# Reading a nanobody interface: LpoB from PVC group

Target, penicillin-binding protein activator LpoB (possibly one domain of it): MNRFRPLGFVLSLMLMPFLWVSCRSPEPPRSGYVPAEEEGAMTIALDDHDYDLAVAGITRELFTRGLPKDYTVVLGPVDTRESPYDVRVRQIQKSLQVALNKEGTLHFMTAVDAMAGNSAVEEIYKLIQFNWMNSNPIDVEDMQTFGRLLRVNGILFGRVSSLERELPGRMREITYRFVWELSNTDTGLLEISHEEKIRKNVRVR

Starting binder, a 112-residue nanobody: EVQLVESGGGLVQAGGSLRLSCVASGISISGNDLAWYRQPPGNERDWVATIDSDETTYADSVKGRFTVSRDNAKNTLYLQMNSLEPEDTATYYCWDFQAQIWGQGTLVTVSS

Modelled complex:
Amino acid sequence: MNRFRPLGFVLSLMLMPFLWVSCRSPEPPRSGYVPAEEEGAMTIALDDHDYDLAVAGITRELFTRGLPKDYTVVLGPVDTRESPYDVRVRQIQKSLQVALNKEGTLHFMTAVDAMAGNSAVEEIYKLIQFNWMNSNPIDVEDMQTFGRLLRVNGILFGRVSSLERELPGRMREITYRFVWELSNTDTGLLEISHEEKIRKNVRVR
Amino acid sequence: EVQLVESGGGLVQAGGSLRLSCVASGISISGNDLAWYRQPPGNERDWVATIDSDETTYADSVKGRFTVSRDNAKNTLYLQMNSLEPEDTATYYCWDFQAQIWGQGTLVTVSS
Repeated sequence: MNRFRPLGFVLSLMLMPFLWVSCRSPEPPRSGYVPAEEEGAMTIALDDHDYDLAVAGITRELFTRGLPKDYTVVLGPVDTRESPYDVRVRQIQKSLQVALNKEGTLHFMTAVDAMAGNSAVEEIYKLIQFNWMNSNPIDVEDMQTFGRLLRVNGILFGRVSSLERELPGRMREITYRFVWELSNTDTGLLEISHEEKIRKNVRVR
Repeated sequence: EVQLVESGGGLVQAGGSLRLSCVASGISISGNDLAWYRQPPGNERDWVATIDSDETTYADSVKGRFTVSRDNAKNTLYLQMNSLEPEDTATYYCWDFQAQIWGQGTLVTVSS
């Protein structure tokens, strides 16, 4: 008499993109709507709106800091190694470009455009990138050389991490933490530091 | 040192195929957004293809002929180029969005 229990049926714990909006007293919002986040907040993946939010604070800081006219910023490395969840740096770059070019008071350059075919710039950048990625001091002379060769005033660095936790009601929350740092290429000093948190929820089961 | 090194370029007849490789060192490409660009002689560097969160996108001029892929275990980005045309003649570069670096380039020449 053969008894089988199939092995390997592990119900994969699927991250179900669910967010329950609690029912409230019948006070409508200022305009009647069905909150789109009830459906969209059920996913842990960052969407286009999330990337716009992730850069909103740093772009506001850049516009309000009183930077010199025609200040030019280039995007440096965006370290995503502390996020096991996908972070689309291409989308971050697009969101920054749209947001920073909107007012016309700053110049935002992508490294794609800025460094193409310039080996001297690339060599200095690799030193800056290596030291920043490893939390080493960046040589002020390297920053000054980079700024001079590329004609940029600042490097914008990014670091993304994420933390998962369980919430009541079989909810799982992923918090993406974006840390932005603007370093001045002439002085080597950190001009702006900004943190943005994006929370995504999923209901387990 | 952080580097991207392209290889596999060369001379090929129209209608032929080549496979380009981009080997990364000093960084891991796993989880990164990666792209291929090309620079025709005397022209600007043009986007070719992107692999982004395991999604691939292509310039219209290469759709259906080129395939981008990666092997995370070998830390390598690939571009399979089929049905090559003389207009595909260019230096091909890889790009890493997280690191914001270019590779050194590999020359592809397609003869008629």

LpoB proteins are best known as lipoproteins that switch on a cell-wall-building enzyme. Numbering runs sequentially along each chain, so it follows no antibody scheme. The structures are models, and every effect on binding described here is computed, not measured at the bench.

The modelled site on the target joins a loop around Arg88, helix residues Val89, Arg90 and Gln93, a patch at Ala111 and Val112, and a helix carrying Tyr125. In the starting binder, CDR1 and CDR2 face the arginines with acidic side chains, while CDR3 covers the rest. "The reference" means the best design so far; each mutant is built on it.

## 1. D33M + W95F + Q100W

Q: In the reference, Asp33 (CDR1) touches the target's Arg88, and its side chain hydrogen-bonds to the backbone of Val89 and Arg90. In CDR3, Trp95 covers Ala111 and Val112, while Gln100 sits among Leu75, Gly76, Ala111 and Tyr125 and hydrogen-bonds to Gln93. How would binding to the target shift if the binder took on D33M + W95F + Q100W?

A: It would probably weaken, by a large margin. The model finds no dependable placement for the mutant, so there are no new contacts to read. Methionine lacks the charge that suits Arg88, which may contribute, but three edits came together and none can be blamed alone. The reference stays.

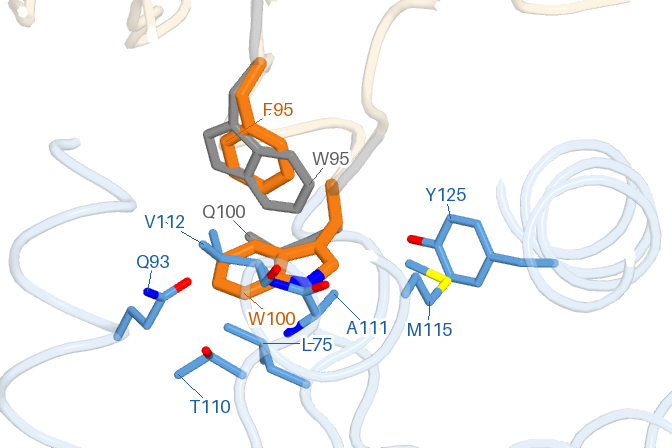
Close-up of W95F and Q100W laid onto the earlier design's pose, with the old side chains gray, the new ones orange and target residues, including Gln93, Ala111 and Tyr125, blue. Throughout, dashed lines are the polar contacts of just the one model drawn; a bond that most other predictions lack is treated as absent in the text.

## 2. D33E + D52S

Q: Asp33 holds the contacts just described. Asp52 (CDR2) forms a salt bridge with the target's Arg88. Which direction does binding move with D33E + D52S?

A: Upward, by prediction. Glu33 keeps the hydrogen bonds to the backbone of Val89 and Arg90 and now touches Arg90 as well as Arg88. Ser52 gives up the salt bridge and only grazes Asp86 and Arg88. Glutamate's extra length may explain the wider contact, though the pair cannot be separated. Both edits carry forward into the new reference.

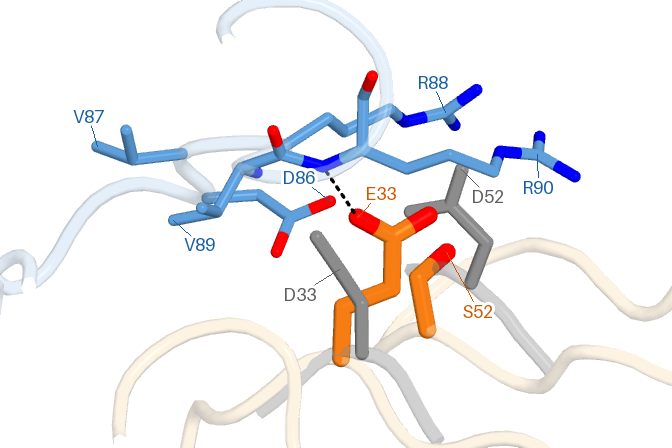
Close-up of D33E and D52S beside target residues Asp86, Arg88, Val89 and Arg90.

## 3. S53F + W95T + A99G

Q: Ser53 (CDR2) hydrogen-bonds to the target's Asp86, Trp95 covers Ala111 and Val112, and the backbone of Ala99 (CDR3) hydrogen-bonds to Tyr125. How does S53F + W95T + A99G change affinity for the target?

A: It probably lowers it, and greatly. Again the model cannot settle the mutant on the site. Threonine is much smaller than tryptophan and has no ring to cover the Ala111 and Val112 patch, a plausible factor among three untested separately. The reference is unchanged.

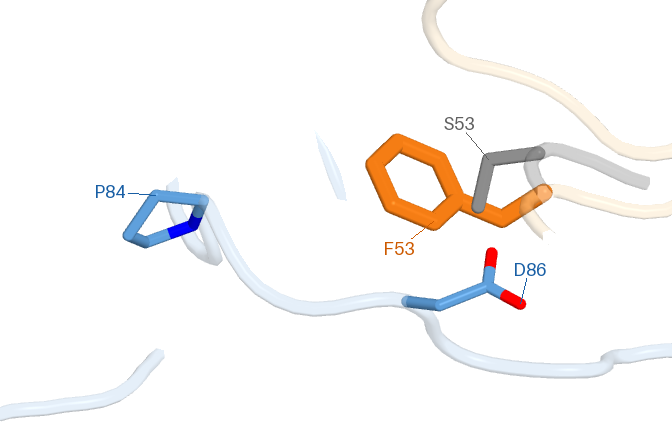
Close-up of S53F laid onto the earlier design's pose, near target residues Pro84 and Asp86.

## 4. G31S + Q100Y

Q: Gly31 (CDR1) only brushes the target's Thr80. Gln100 touches Leu75, Gly76, Ala111 and Tyr125 and hydrogen-bonds to Gln93. How would binding shift if the binder took on G31S + Q100Y?

A: It would likely weaken, again by a lot, with no trustworthy placement on the target. Tyrosine is bulkier than glutamine and may not fit among so many neighbours, but G31S was present too, so the cause stays open. Neither edit is kept.

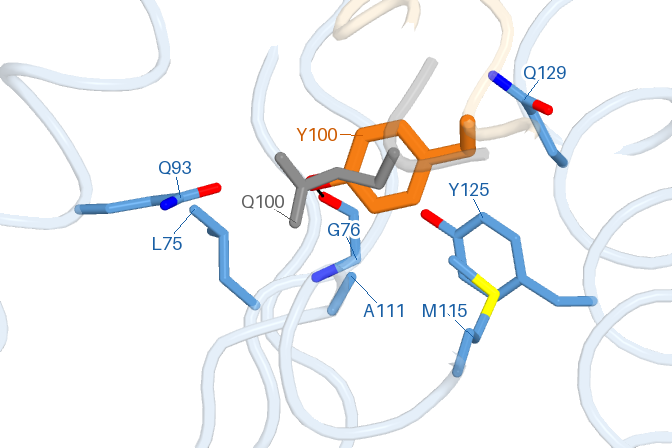
Close-up of Q100Y among target residues Leu75, Gln93, Ala111 and Tyr125.

## 5. F97L

Q: Phe97, in CDR3, lies against the target's Val89 and Arg90. Which direction does binding move with F97L alone?

A: Sharply downward, by prediction, and the model loses its grip on the pose. With a single edit, the drop belongs to this position. Leucine is greasy but not aromatic, which suggests that the flat ring matters here, beyond mere hydrophobicity. The reference keeps Phe97.

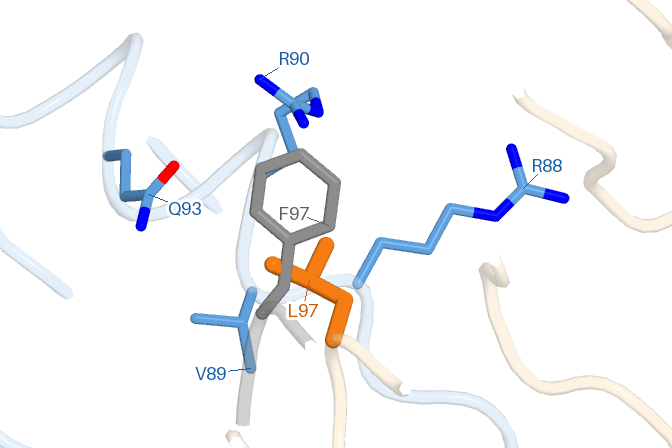
Close-up of F97L facing target residues Val89, Arg90 and Gln93.

## 6. Q98L

Q: Gln98 (CDR3) pairs backbone to backbone with the target's Val78. Its side chain hydrogen-bonds to Thr80 and to the backbone of Val87, and it touches Thr80 and Val89. How does Q98L change affinity for the target?

A: It probably lowers it, by a wide margin, and no reliable pose emerges. Leucine is of similar size but cannot hydrogen-bond through its side chain, so the lost polar contacts are the likely reason. Gln98 remains in the reference.

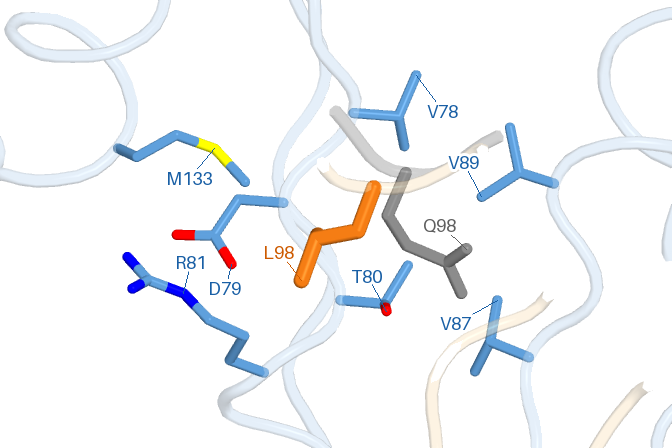
Close-up of Q98L near target residues Val78, Thr80, Val87 and Val89.

## 7. F97E

Q: Phe97 again rests on Val89 and Arg90. Glutamate would bring a negative charge close to a positive arginine. How would binding shift if the binder took on F97E?

A: It would probably weaken greatly; the model cannot place this mutant with any assurance either. The opposite charge evidently does not make up for the missing aromatic ring, an inference that also fits the leucine result. The reference stands.

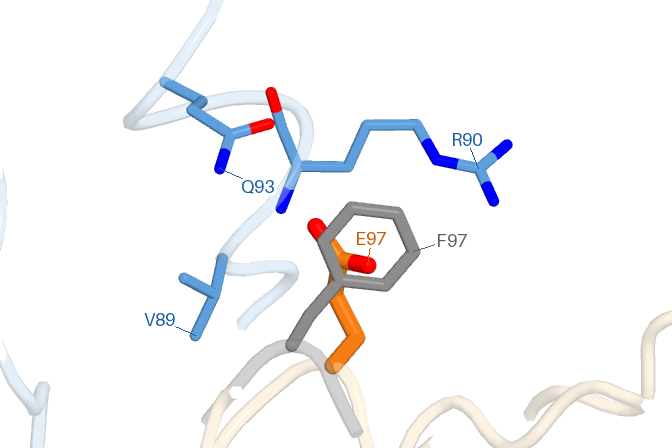
Close-up of F97E facing target residues Val89, Arg90 and Gln93.

## 8. W95F

Q: Trp95 (CDR3) covers the target's Ala111 and Val112. Which direction does binding move when W95F is made on its own?

A: Upward, by prediction. Phe95 still covers both residues. Nearby, Phe97 reaches Gln93, Gln100 adds a hydrogen bond to the backbone of Ala111, and Trp102 moves its own hydrogen bond from the backbone of Val112 to that of Ala111. A smaller ring may let these neighbours settle closer. W95F joins the reference.

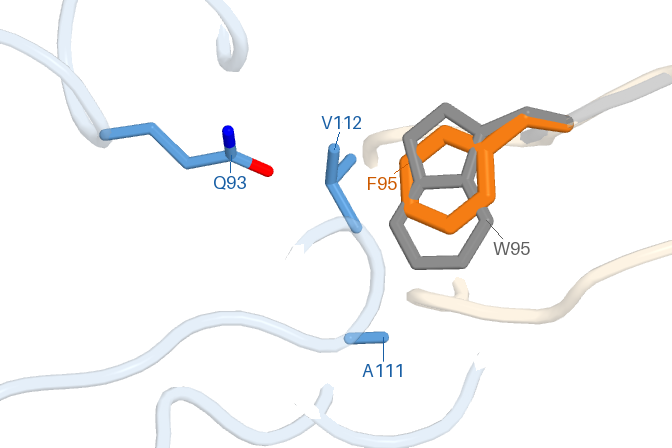
Close-up of W95F against target residues Gln93, Ala111 and Val112.

## 9. T57E + F95Y + Q98G

Q: Thr57 (CDR2) only grazes the target's Arg90, Phe95 covers Ala111 and Val112, and Gln98 holds the contacts described earlier. How does T57E + F95Y + Q98G change affinity for the target?

A: It probably lowers it by a large amount, even though Glu57 gains salt bridges with Arg88 and Arg90. Tyr95 keeps only Val112, and Gly98 keeps only the backbone pairing with Val78. Framework residues Tyr37 and Arg45 also lose Val112 and Ala116. Glycine has no side chain to replace glutamine's bonds, a likely but unisolated cause. Nothing is carried forward.

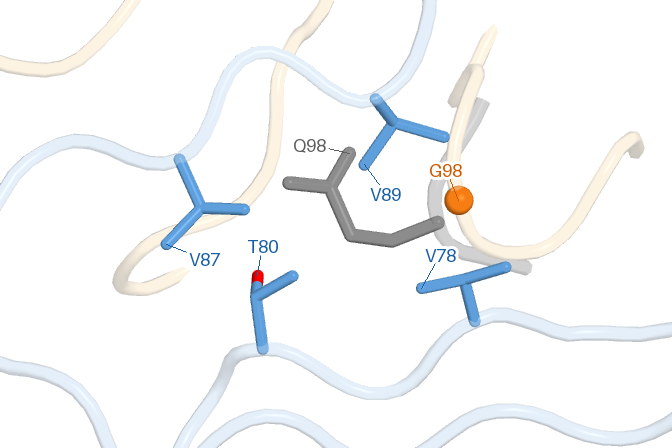
Close-up of Q98G near target residues Val78, Thr80, Val87 and Val89.

## 10. D54V

Q: Asp54, in CDR2, has no lasting contact with the target. How would binding shift if the binder took on D54V?

A: It would probably not shift. Val54 now touches the target's Asp86, and the backbone of neighbouring Ser53 hydrogen-bonds to that same residue. A nonpolar side chain beside a charged one may add little. The reference keeps Asp54.

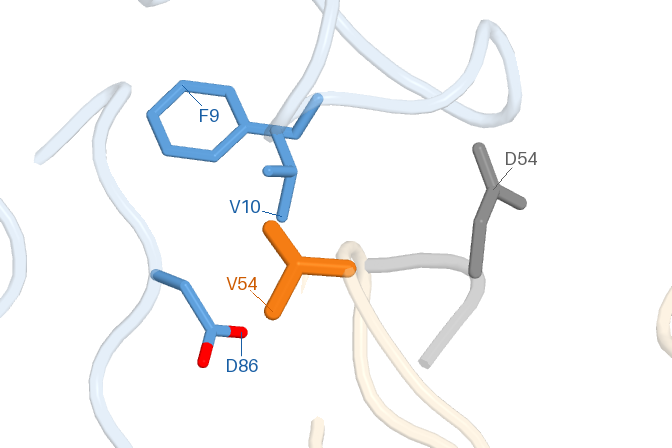
Close-up of D54V near target residues Phe9, Val10 and Asp86, with the old binder laid onto the new pose.

## 11. E33L

Q: Glu33 (CDR1) touches the target's Arg88 and Arg90, and its side chain hydrogen-bonds to the backbone of Val89 and Arg90. Which direction does binding move with E33L?

A: Steeply downward, by prediction, with no dependable pose. Only one edit was made, so the loss traces to this position. Leucine offers neither a negative charge for the arginines nor a hydrogen bond for the backbone. Glu33 stays in the reference.

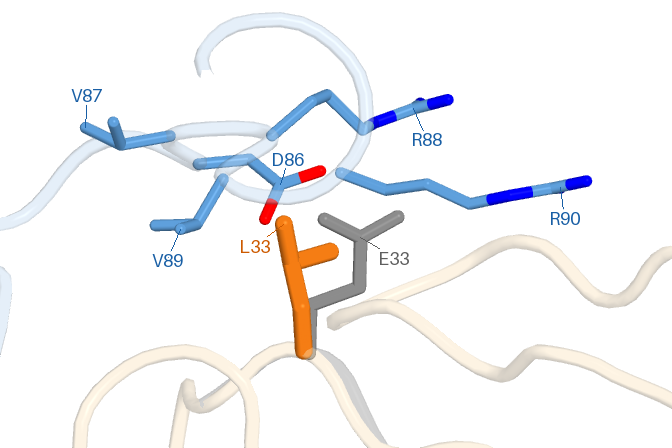
Close-up of E33L laid onto the earlier design's pose, near target residues Arg88, Val89 and Arg90.

## 12. Q100A

Q: Gln100 (CDR3) touches Leu75, Gly76, Ala111 and Tyr125 and hydrogen-bonds to Gln93 and the backbone of Ala111. How does trimming it with Q100A change affinity for the target?

A: It probably leaves it unchanged. Ala100 keeps only Tyr125, and Trp102 loses its hydrogen bond to the backbone of Ala111, while Phe97 gains Val112. The contacts alone do not explain why so much can go at so little predicted cost. The reference retains Gln100.

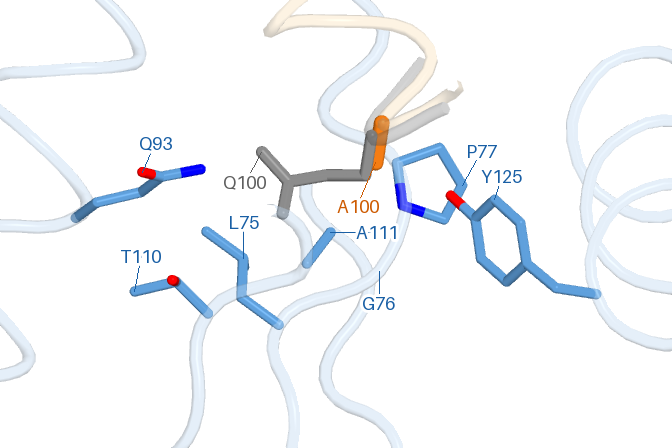
Close-up of Q100A near target residues Leu75, Gln93, Ala111 and Tyr125.

## 13. T57D + F97Y + Q98N

Q: Thr57 grazes Arg90; Phe97 lies on Val89, Arg90 and Gln93; Gln98 pairs with Val78 and hydrogen-bonds to Thr80 and the backbone of Val87. How would binding shift if the binder took on T57D + F97Y + Q98N?

A: It would probably strengthen. Tyr97 keeps all three neighbours and adds a hydrogen bond to Arg90. Asn98 keeps the Val78 pairing and the Thr80 bond but drops the one to Val87. Asp57 still only grazes Arg90. Elsewhere, Glu33 gains a salt bridge with Arg88, and the backbones of Ser53 and Asp54 hydrogen-bond to Asp86. Tyrosine's polar group on an aromatic ring is one likely help, though the edits were not separated. All three enter the reference.

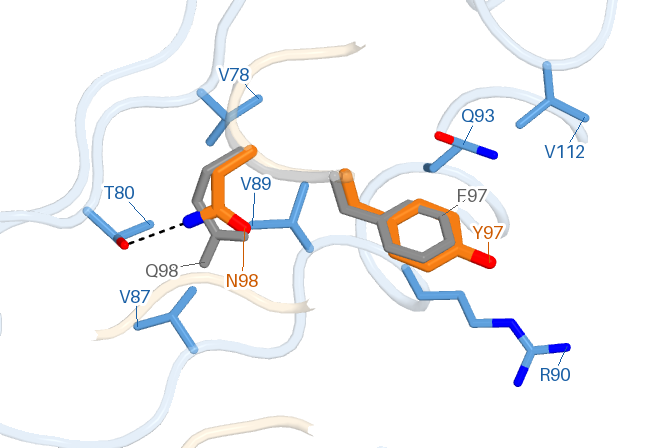
Close-up of F97Y and Q98N near target residues Val78, Thr80, Val89, Arg90 and Gln93.

## 14. G26L

Q: Gly26 (CDR1) lies at the edge, just brushing the target's Phe130. Which direction does binding move with G26L?

A: Downward, by prediction, though less drastically than in the mutants that lose their pose. Leu26 still only brushes Phe130. Thr50, Asn98 and Gln100 pick up hydrogen bonds, but framework residues Tyr37, Arg45 and Trp47 lose Val112, Ala116 and Arg90. The bulkier side chain may tilt the binder slightly; its own contacts do not explain the drop. Gly26 stays.

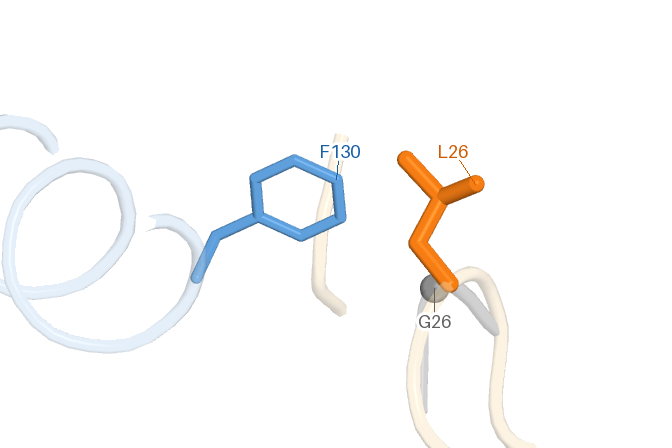
Close-up of G26L beside target residue Phe130.

## 15. E55V + F95N

Q: Glu55 (CDR2) forms a salt bridge with the target's Arg88, and Phe95 covers Ala111 and Val112. How does E55V + F95N change affinity for the target?

A: It probably lowers it greatly. Val55 has no lasting contact and Asn95 barely meets Val112. Gln100 gains Thr110 and a hydrogen bond to the backbone of Val112, but Tyr37 and Arg45 lose their framework contacts. One edit removes a charge and the other a greasy ring, so either loss could matter. The reference is unchanged.

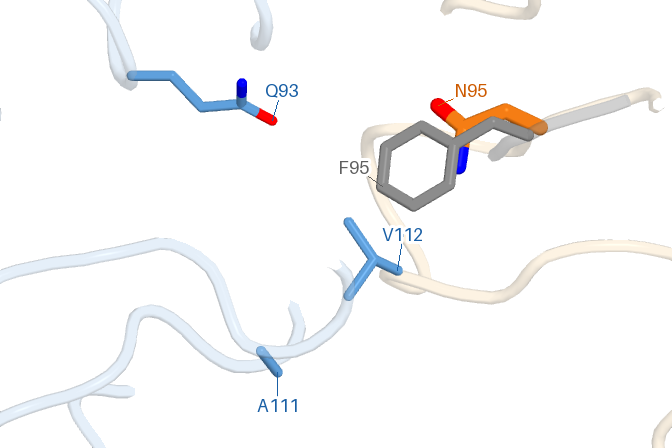
Close-up of F95N near target residues Gln93, Ala111 and Val112.

## 16. S52R + D54Q + Q100M

Q: Ser52 hydrogen-bonds to the target's Asp86 and touches Arg88. Asp54 hydrogen-bonds to Asp86 through its backbone, despite their like charges. Gln100 holds its polar and packing contacts. How would binding shift if the binder took on S52R + D54Q + Q100M?

A: It would likely weaken, by a large margin. Arg52 touches Asp86 but sits near the like-charged Arg88, and Glu33 loses its salt bridge there. Gln54 adds a hydrogen bond to the backbone of Pro84. Met100 makes broad contacts, including Thr110 and Val112, but no hydrogen bonds. Repulsion between arginines is a reasonable suspect, not an isolated one. The reference remains the design from mutant 13.

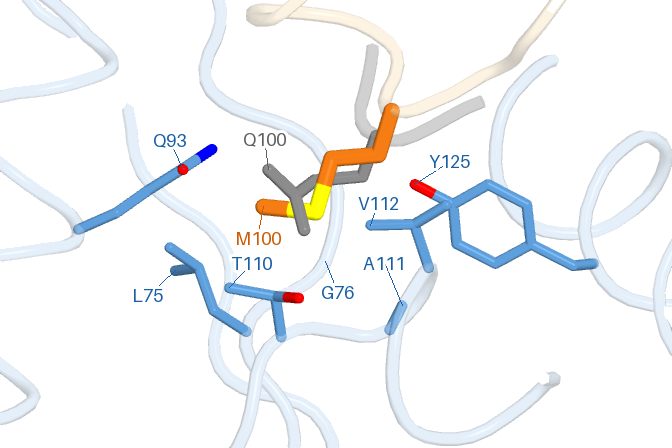
Close-up of Q100M among target residues Leu75, Gln93, Ala111, Val112 and Tyr125.

## The best design

The overall best carries D33E, D52S, T57D, W95F, F97Y and Q98N, and its predicted binding is far stronger than the starting binder's: EVQLVESGGGLVQAGGSLRLSCVASGISISGNELAWYRQPPGNERDWVATISSDETDYADSVKGRFTVSRDNAKNTLYLQMNSLEPEDTATYYCFDYNAQIWGQGTLVTVSS

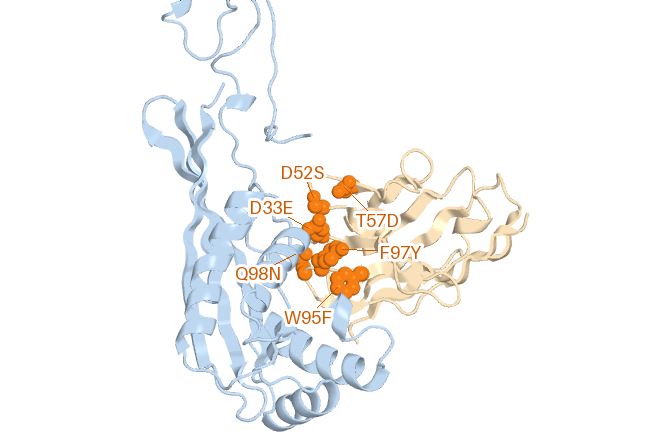
The whole final complex, with the target pale blue, the binder pale orange and the side chains that differ from the start shown as orange spheres.

## What this target wants from a binder

The predictions favor an acidic side chain at position 33, facing Arg88 and Arg90 and able to hydrogen-bond to the nearby backbone; leucine there is predicted to be very costly. Position 97 favors an aromatic ring against Val89, Arg90 and Gln93: leucine and glutamate both fail in the models, while tyrosine appears in the best design. Position 98 favors a polar side chain that can reach Thr80, such as glutamine or asparagine. Leucine does badly there, and glycine does too, though only in company.

At position 95, phenylalanine is predicted to beat tryptophan over Ala111 and Val112. Threonine, tyrosine and asparagine appear only in combinations that fail, so the case against them is suggestive. Position 100 tolerates alanine, whereas tryptophan, tyrosine and methionine occur only in failing groups; bulk there deserves caution. In CDR2, serine at 52 and an acid at 55 accompany the best predictions, and a positive charge near Arg88 looks unwise. Finally, the predictions favor leaving Gly26 small: an edge position with little contact of its own can still disturb the rest.